# Replacements in an antibody Fv against a Halobacteriales universal stress protein

Target sequence: MNNRVLVPVDGSENAWKAFEFAINEHNDDTLVVLYVVNPLEGEYELTGAKKRAKKRSKQIEQEVHDRVAEHNNSVDLQYVTREGRPQEEILAYIDESNIDQVVIGTRGLSGIKRILMGSVTETIVRKASVPVNVI

Starting Fv (heavy chain H: and light chain L:, each numbered sequentially; unprefixed residues are the target's): VH: QVQLQQSGDDLVKPGASVKLSCKASGYTFSKKNMDWIKQRPGQGLEWIGRINTGSGRAYYNEIFKGKATLTVDISSSTAYIQLSSLSSEDSAVYFCARQWNGGPNFAYWGQGTSVTVSS VL: DIQMTQSPASLSASVGETVTITCRTSGDVYSNLAWYQQKQGKSPQLLVYNSNKLLDGVPSRFSGSGSVTQYTLKISSLQPEDFGNYYCQHDTQKPITFGGGTKVEIK

Folding the sequences together gives this model.
């Protein structure tokens, strides 16, 4: 029996570290990689923000496949895109899609070492209905 | 093999309620969500909602809140939909459906239950 | 809600022809688009997921394509068993919505 392990990603280094952890530790499970497009990200969301979000989603999907290939791993993988606020969409997906556990990065940042946990990760740890492994 | 067996068709009066069942076999019932879809005669498909079969938590299309109630009985591997305050607009075929292992789309469907609301 | 508009609403074609069904979405669905076939009196059957990936066991004459808000199901070399209704569906946000359907009739 394989579990469904949710791995939220946003393209940050910490998200990729969490994803690579999941590849190695859950190689006999189904990995569900979730990218949440936040339509409120960026000041002018009507034209430029939507094009950037689409391009970023394709880049993230390609990076997911590239990293799986680099691990020479036949992990059962699903890539999923949702639109909305990250913490709200991640929590909803956990309940709506029979997720057994979450593997999530500590924070999405570069160069800021004093922030131990990002606001999305903190919300997920506090509110999720399943185990959360913070990498 | 995954199978979803739905209860028999119903003829009901306006204002009544009806409870339809969907019995699952061929997999661990509590590990996969169950969705319900409505199809009126000669019309397209409408998503009613989804129930997490392990927790019993249901999520509804807003237009079906107050109309539909989704429940499960894990011990019998059965999902239920209750439709309340029936009117002619509720006359339809109701499907249960399950996501496939590789994604969120519905690869497994029950045979459908026809509900007819007569005057 | 994301509205799904299919075209054409119906079509007639001969065995061996190639037909194309289009699904236009009111917002970007990020290729989270599926196609279903429903024969008269039967349950829908999943054909295509993630816009262009065939479910195992689906004949290779079916193919999906598209991105953003424009998606296409192509049936090459139409067979008698391909008549019926076809629906697109997204799962990008709630509620999940389906297209209005395309009826394919075999001459």
């Amino acid at each position: 029996m394989n579990n469904r392990v949710l791995v939220p990603v946003d393209g940050s280094e910490n998200a990729w570290k969490a994803f690579e952890f999941a590849i190695n530790e859950h190689n006999d499970d189904t990995l569900v990689v979730l990218y949440v497009v936040n339509p409120l990200e960026g000041e002018y969301e009507l034209t430029g923000a939507k094009k950037r979000a689409k391009k970023r989603s394709k880049q993230i999907e390609q990076e997911v496949h590239d990293r799986v290939a680099e691990h020479n791993n036949s992990v059962d993988l699903q890539y999923v895109t949702r639109e909305g606020r990250p913490q709200e969409e991640i929590l909803a997906y956990i309940d709506e899609s029979n997720i057994d556990q979450v593997v999530i990065g500590t924070r999405g940042l570069s160069g800021i070492k004093r922030i131990l946990m990002g606001s999305v990760t903190e919300t997920i740890v506090r509110k999720a209905s399943v185990p959360v492994n913070v990498i | 093999q995954v199978q979803l067996q739905q209860s028999g068709d119903d003829l009901v009066k306006p204002g009544a309620s009806v409870k339809l069942s969907c019995k699952a076999s061929g997999y661990t019932f509590s590990k996969k969500n169950m969705d319900w879809i409505k199809q009126r005669p000669g019309q397209g498909l409408e998503w009613i909602g989804r129930i997490n079969t392990g927790s019993g938590r249901a999520y509804y299309n807003e237009i079906f809140k107050g109309k539909a109630t989704l429940t499960v009985d894990i011990s019998s591997s059965t999902a239920y939909i209750q439709l309340s305050s029936l009117s002619s607009e509720d006359s339809a075929v109701y499907f249960c459906a399950r996501q496939w292992n590789g994604g969120p789309n519905f690869a497994y469907w029950g045979q459908g239950t026809s509900v007819t609301v007569s005057s | 809600d994301i509205q799904m508009t299919q075209s054409p609403a119906s079509l007639s074609a001969s065995v061996g022809e190639t037909v194309t069904i289009t699904c236009r979405t009111s917002g970007d669905v990020y290729s989270n688009l599926a196609w279903y076939q429903q024969k008269q009196g039967k349950s829908p059957q999943l054909l295509v997921y993630n816009s262009n990936k065939l479910l195992d066991g689906v004949p290779s004459r079916f193919s999906g394509s598209g991105s953003v808000t424009q998606y296409t199901l192509k049936i090459s070399s139409l067979q008698p068993e391909d008549f019926g209704n076809y629906y697109c569906q997204h799962d990008t946000q709630k509620p999940i919505t389906f297209g209005g359907g395309t009826k394919v009739e075999i001459k």

All structures and effects on binding are a model's predictions, not measurements.

## Trial 1: H:P104T + L:Y30Q

H:P104 in CDR-H3 only grazes Q78, while L:Y30 in CDR-L1 lies against V37, K54, T81 and E83 and hydrogen-bonds to E83. The predicted outcome is a gain of affinity, and the pair becomes the incumbent.

The Fv shifts, setting H:T104 against S97 and L:Q30 against Y79. Light-chain hydrogen bonds to T81, R82 and E83 give way to bonds from H:R50 to the E96 backbone and H:Q99 to N98. This new seating may explain the gain, though neither replacement can be credited alone.

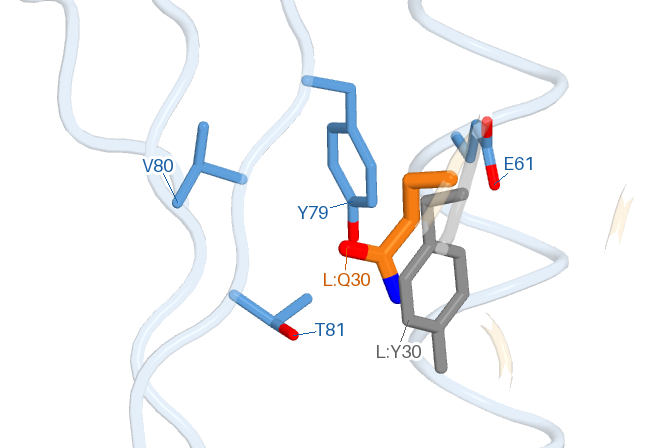
L:Y30Q with the old binder laid onto the new pose, showing the old side chain in gray, the new in orange, and target E61, Y79, V80 and T81 in blue. Each close-up shows one of several predicted models, with close polar atoms joined by dashes; the discussion ignores those that don't recur across predictions.

## Trial 2: H:W100S

H:W100 in CDR-H3 has no lasting contact with the target. Here's the takeaway: predicted binding improves, and H:W100S is carried forward.

Serine makes no lasting contact either, but the H:G102 backbone gains a hydrogen bond to T30 as H:T104 leaves S97. Removing the bulky ring may let the loop settle against the target strand.

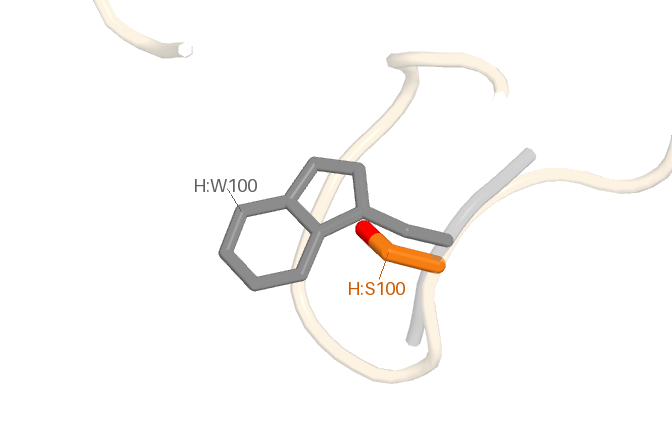
H:W100S, with no target residue near enough to draw.

## Trial 3: L:Q93K

L:Q93 in CDR-L3 brushes R82. Should this replacement be made, recognition of the target is expected to deteriorate sharply, so the incumbent stays.

Lysine finds no steady partner, and L:N32 loses its hydrogen bond to the Y79 backbone. A positive charge beside R82 is plausibly unwelcome.

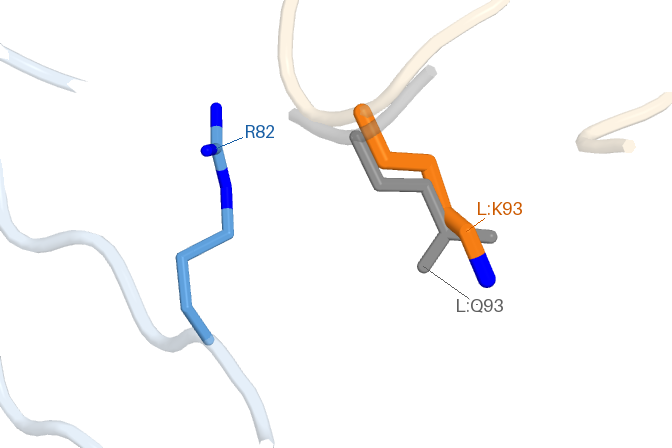
L:Q93K beside target R82.

## Trial 4: H:R57Y + L:K94S

H:R57 in CDR-H2 and L:K94 in CDR-L3 form salt bridges with the helix residues D95 and E96, respectively. The predicted outcome is a large loss of affinity, and the pair is dropped.

The model cannot place this variant reliably, so its contacts are unknown. Removing both positive partners of the acidic patch is a likely cause.

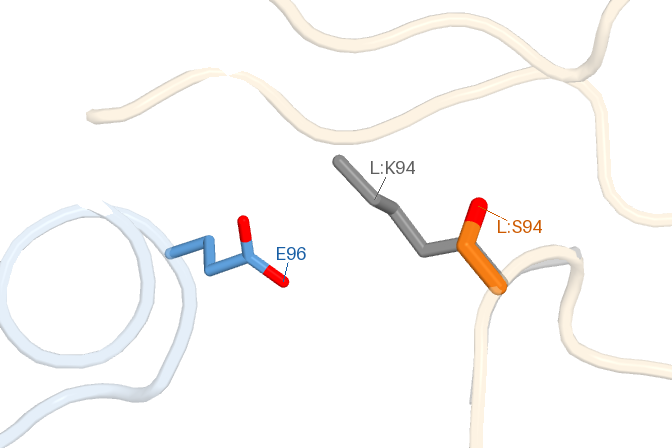
L:K94S and target E96, with the variant laid onto the earlier design's pose.

## Trial 5: H:K32R + H:N52Q

H:K32 in CDR-H1 just reaches N98. H:N52 in CDR-H2 rests on D95, hydrogen-bonding to both its side chain and its backbone. The takeaway is that predicted binding deteriorates greatly, and neither replacement is kept.

No trustworthy pose emerges. Glutamine's extra methylene could spoil the close fit to D95, but this trial cannot separate the two changes.

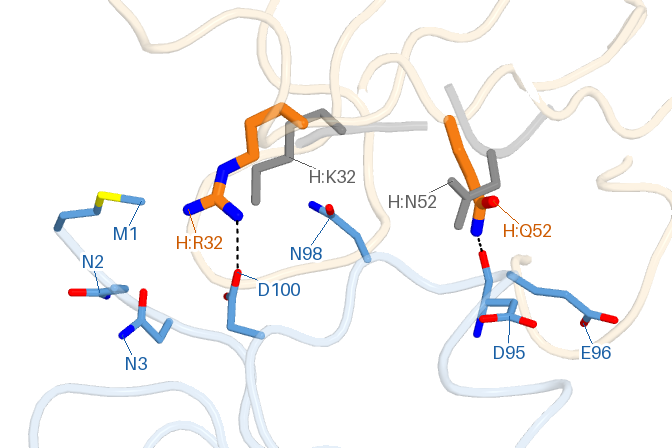
H:K32R + H:N52Q with target M1, N2, N3, D95, E96, N98 and D100.

## Trial 6: H:Q99G

H:Q99 in CDR-H3 hydrogen-bonds to N98. With this replacement, recognition should continue about unaltered in the model, and the incumbent stands.

Glycine gives up the bond, while H:T104 returns to S97. Either the bond is worth little or the regained packing offsets it.

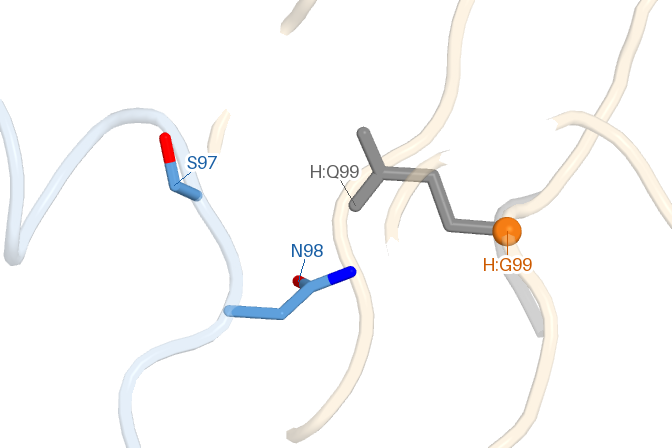
H:Q99G near target S97 and N98.

## Trial 7: H:K32Q + H:Y59H

H:K32 lightly touches N98, and H:Y59 in CDR-H2 covers D95 and E96 while hydrogen-bonding to D95. The predicted outcome is a loss of affinity, so the pair is set aside.

H:Q32 gains a hydrogen bond to N98. H:H59 still bonds to D95 but packs only on E96, with H:R57 now leaning on D95. The smaller ring, or the lost positive charge at H:32, may cost more than the new bond returns.

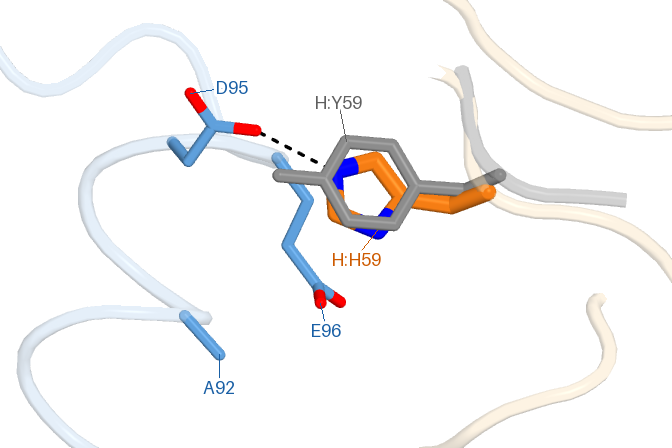
H:Y59H with target A92, D95 and E96.

## Trial 8: H:Y59A + H:G102A

H:Y59 lies across D95 and E96, and the backbone of H:G102 in CDR-H3 hydrogen-bonds to the strand residues R4 and T30. Here's the takeaway: computed binding deteriorates severely, and the incumbent remains.

H:A59 loses hold of the target, and H:A102 keeps only the T30 bond. L:Q30 gains a bond to the T81 backbone. Stripping the tyrosine from the helix looks the likelier cause, although it is not isolated.

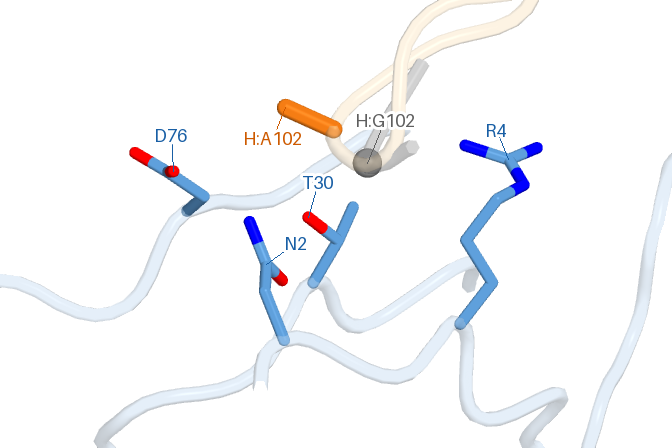
H:G102A with target N2, R4, T30 and D76.

## Trial 9: H:G102R

H:G102 reaches R4 and T30 through its backbone alone. Should arginine replace it, recognition is predicted to stay much the same, and the incumbent is retained.

Arginine keeps the T30 bond and trades the R4 bond for a salt bridge with D76, apparently an even exchange. Room for so large a side chain points further toward H:Y59A as the problem in trial 8.

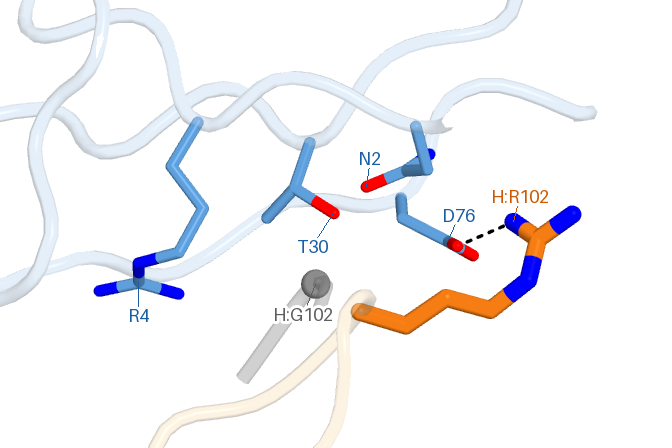
H:G102R with target N2, R4, T30 and D76.

## Trial 10: H:K32R + H:G54N

H:K32 skims N98, and H:G54 in CDR-H2 has no stable target contact. The predicted outcome is a gain of affinity, making this the new incumbent.

H:R32 packs against N98 and forms a salt bridge with D100, while H:N54 has no steady partner. The longer reach of arginine is the visible explanation, though an indirect contribution from H:N54 remains possible. The result also casts suspicion on H:N52Q in trial 5.

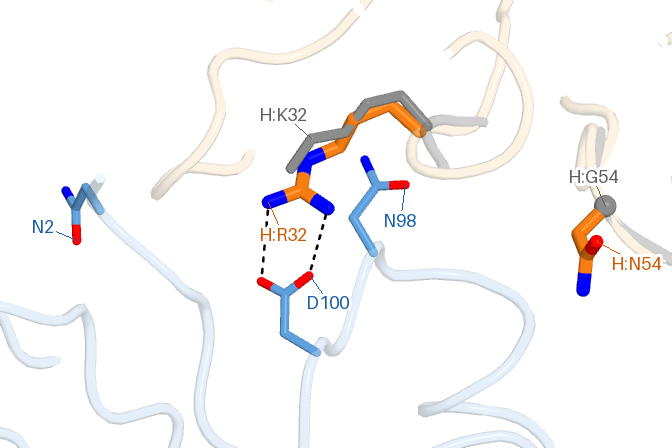
H:K32R + H:G54N with target N2, N98 and D100.

## Trial 11: H:G103S + L:T92F

H:G103 in CDR-H3 grazes R4, and the backbone of L:T92 in CDR-L3 hydrogen-bonds to R82. The takeaway is that modelled binding deteriorates markedly, and both are discarded.

H:S103 still only grazes R4, and L:F92 brushes T81 and R82 without the hydrogen bond. H:G102 also loses its bond to R4. Both loops may be pushed off their backbone contacts by the added bulk.

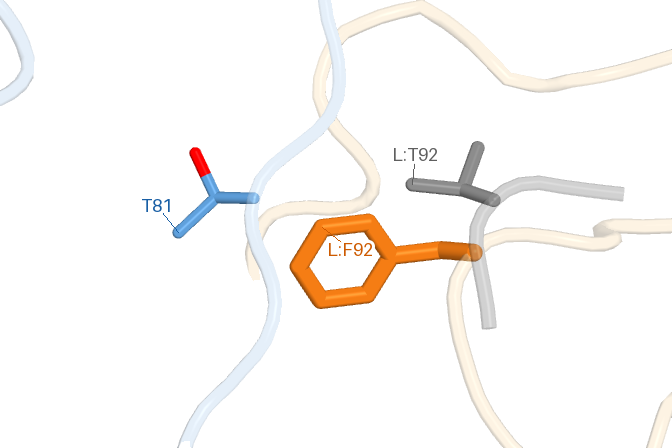
L:T92F beside target T81.

## Trial 12: H:G103S

H:G103, with its faint contact to R4, now changes alone. Should it become serine, recognition is expected to deteriorate, so glycine stays.

Serine skims R4 and Q78. H:G102 loses both backbone bonds, and new ones from H:N101 to N2 and R4 apparently do not compensate. The loop probably needs glycine's flexibility here. The steeper drop in trial 11 suggests that L:T92F adds a cost of its own.

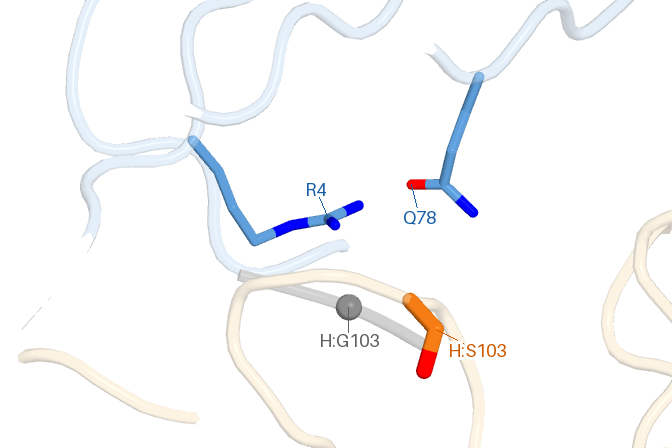
H:G103S with target R4 and Q78.

## Trial 13: H:A58T + L:K94P

H:A58 in CDR-H2 has no regular target contact, while L:K94 pairs with E96. The predicted outcome is essentially no change in affinity, and the incumbent stands.

H:T58 makes no steady contact, and L:P94 packs on E96 in place of the salt bridge. H:N52 and H:Y59 lose hydrogen bonds to the D95 side chain, while H:N33 gains one to N98. The contacts do not explain why these losses cost so little.

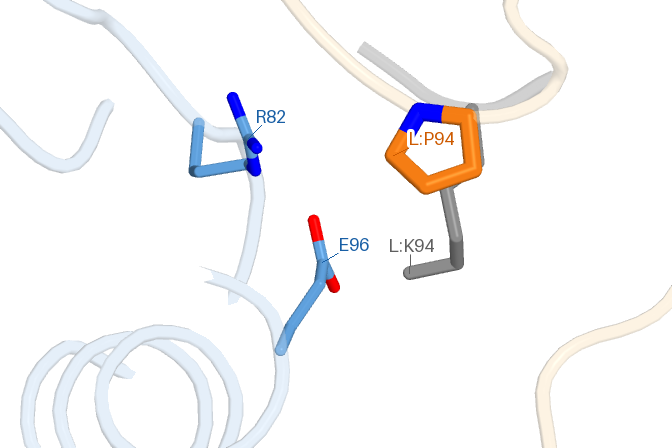
L:K94P with target R82 and E96.

## Trial 14: H:Q99S + L:N32T

H:Q99 hydrogen-bonds to N98, and L:N32 in CDR-L1 lightly touches the strand at Q78, Y79 and V80. Here's the takeaway: predicted binding deteriorates, and the pair is not adopted.

H:S99 preserves the N98 bond. L:T32 loses touch with the strand, and L:Q30 loses both its packing on Y79 and a hydrogen bond to T81. Since H:99 tolerated even glycine, the branched threonine disturbing CDR-L1 is the likelier cause.

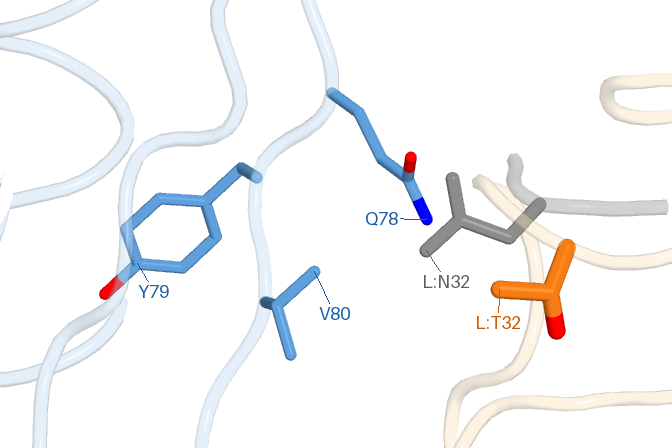
L:N32T with target Q78, Y79 and V80.

## Trial 15: H:N33S + L:N32H

H:N33 in CDR-H1 hydrogen-bonds to the D95 and E96 backbones, rests on N98 and bonds to it through its own backbone. L:N32 brushes Q78 to V80. Should both be replaced, recognition is predicted to continue largely unaltered, leaving the incumbent in place.

H:S33 gives up the helix bonds but holds N98 through both backbone and side chain, which may compensate. L:H32 retains the light strand contact that threonine lost, although L:Q30 no longer bonds to T81.

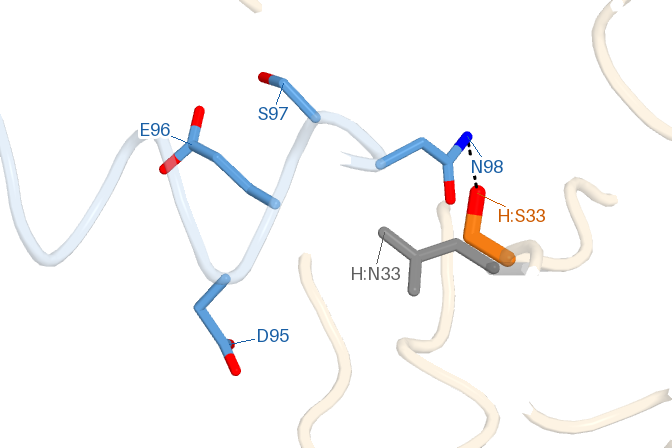
H:N33S with target D95, E96, S97 and N98.

## Trial 16: L:K94P

L:K94 forms its salt bridge with E96 and is now replaced alone. The predicted outcome is no appreciable change in affinity, and lysine stays.

Proline only grazes R82 and E96, so the salt bridge appears dispensable. That makes H:R57Y the stronger suspect in trial 4, although serine at L:94 is never tested alone.

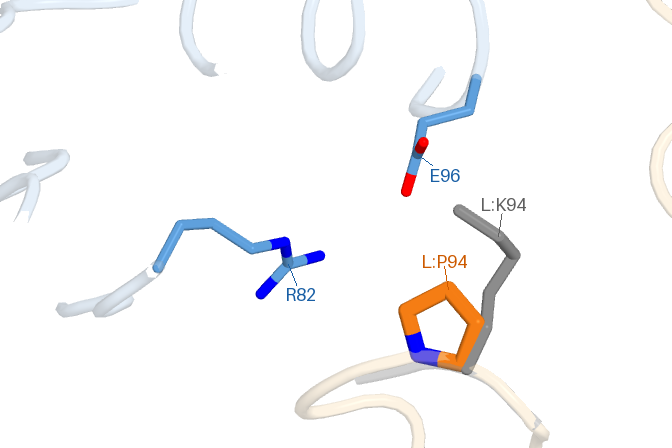
L:K94P near target R82 and E96.

## What this target wants

The best design is the incumbent from trial 10, carrying H:K32R + H:G54N + H:W100S + H:P104T + L:Y30Q. It is predicted to bind far better than the start, with a confidently modelled interface.

Final sequence: VH: QVQLQQSGDDLVKPGASVKLSCKASGYTFSKRNMDWIKQRPGQGLEWIGRINTNSGRAYYNEIFKGKATLTVDISSSTAYIQLSSLSSEDSAVYFCARQSNGGTNFAYWGQGTSVTVSS VL: DIQMTQSPASLSASVGETVTITCRTSGDVQSNLAWYQQKQGKSPQLLVYNSNKLLDGVPSRFSGSGSVTQYTLKISSLQPEDFGNYYCQHDTQKPITFGGGTKVEIK

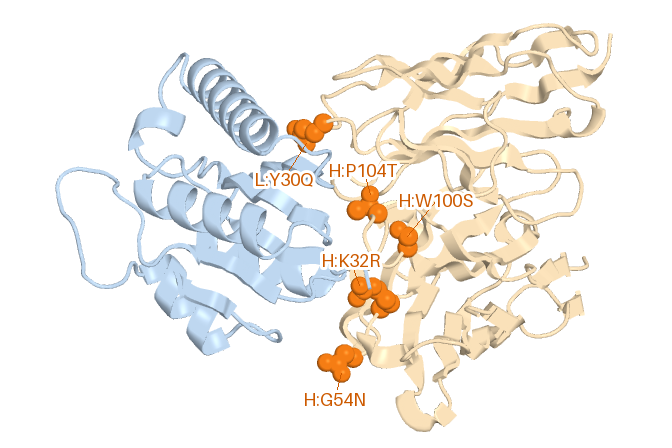
The final complex, with the target pale blue, the binder pale orange, and side chains that differ from the start as orange spheres.

The predictions favor a polar, positively charged heavy-chain surface around D95, E96, N98 and D100. D95 is held by the short amide of H:N52, the hydroxyl of H:S55, the charge of H:R57 and the phenol of H:Y59. H:R50 bonds to the E96 backbone, H:N33 links the helix to N98, and arginine at H:32 reaches D100.

Along the target's strands, they favor a small residue at H:100 and glycine at H:103, with the H:102 backbone meeting R4 and T30. The light chain contributes glutamine at L:30 against Y79 and T81, asparagine or perhaps histidine at L:32, and the L:T92 backbone bond to R82. Salt bridges from L:D28 to K58 and L:K53 to D76 are present but untested. H:99, H:102 and L:94 show some latitude.

The clearest things to avoid are lysine at L:93, beside R82, and serine at H:103. On the weaker evidence of paired replacements, the predictions also disfavor lengthening H:N52, removing the charge of H:R57, shrinking H:Y59, and placing phenylalanine at L:92 or threonine at L:32.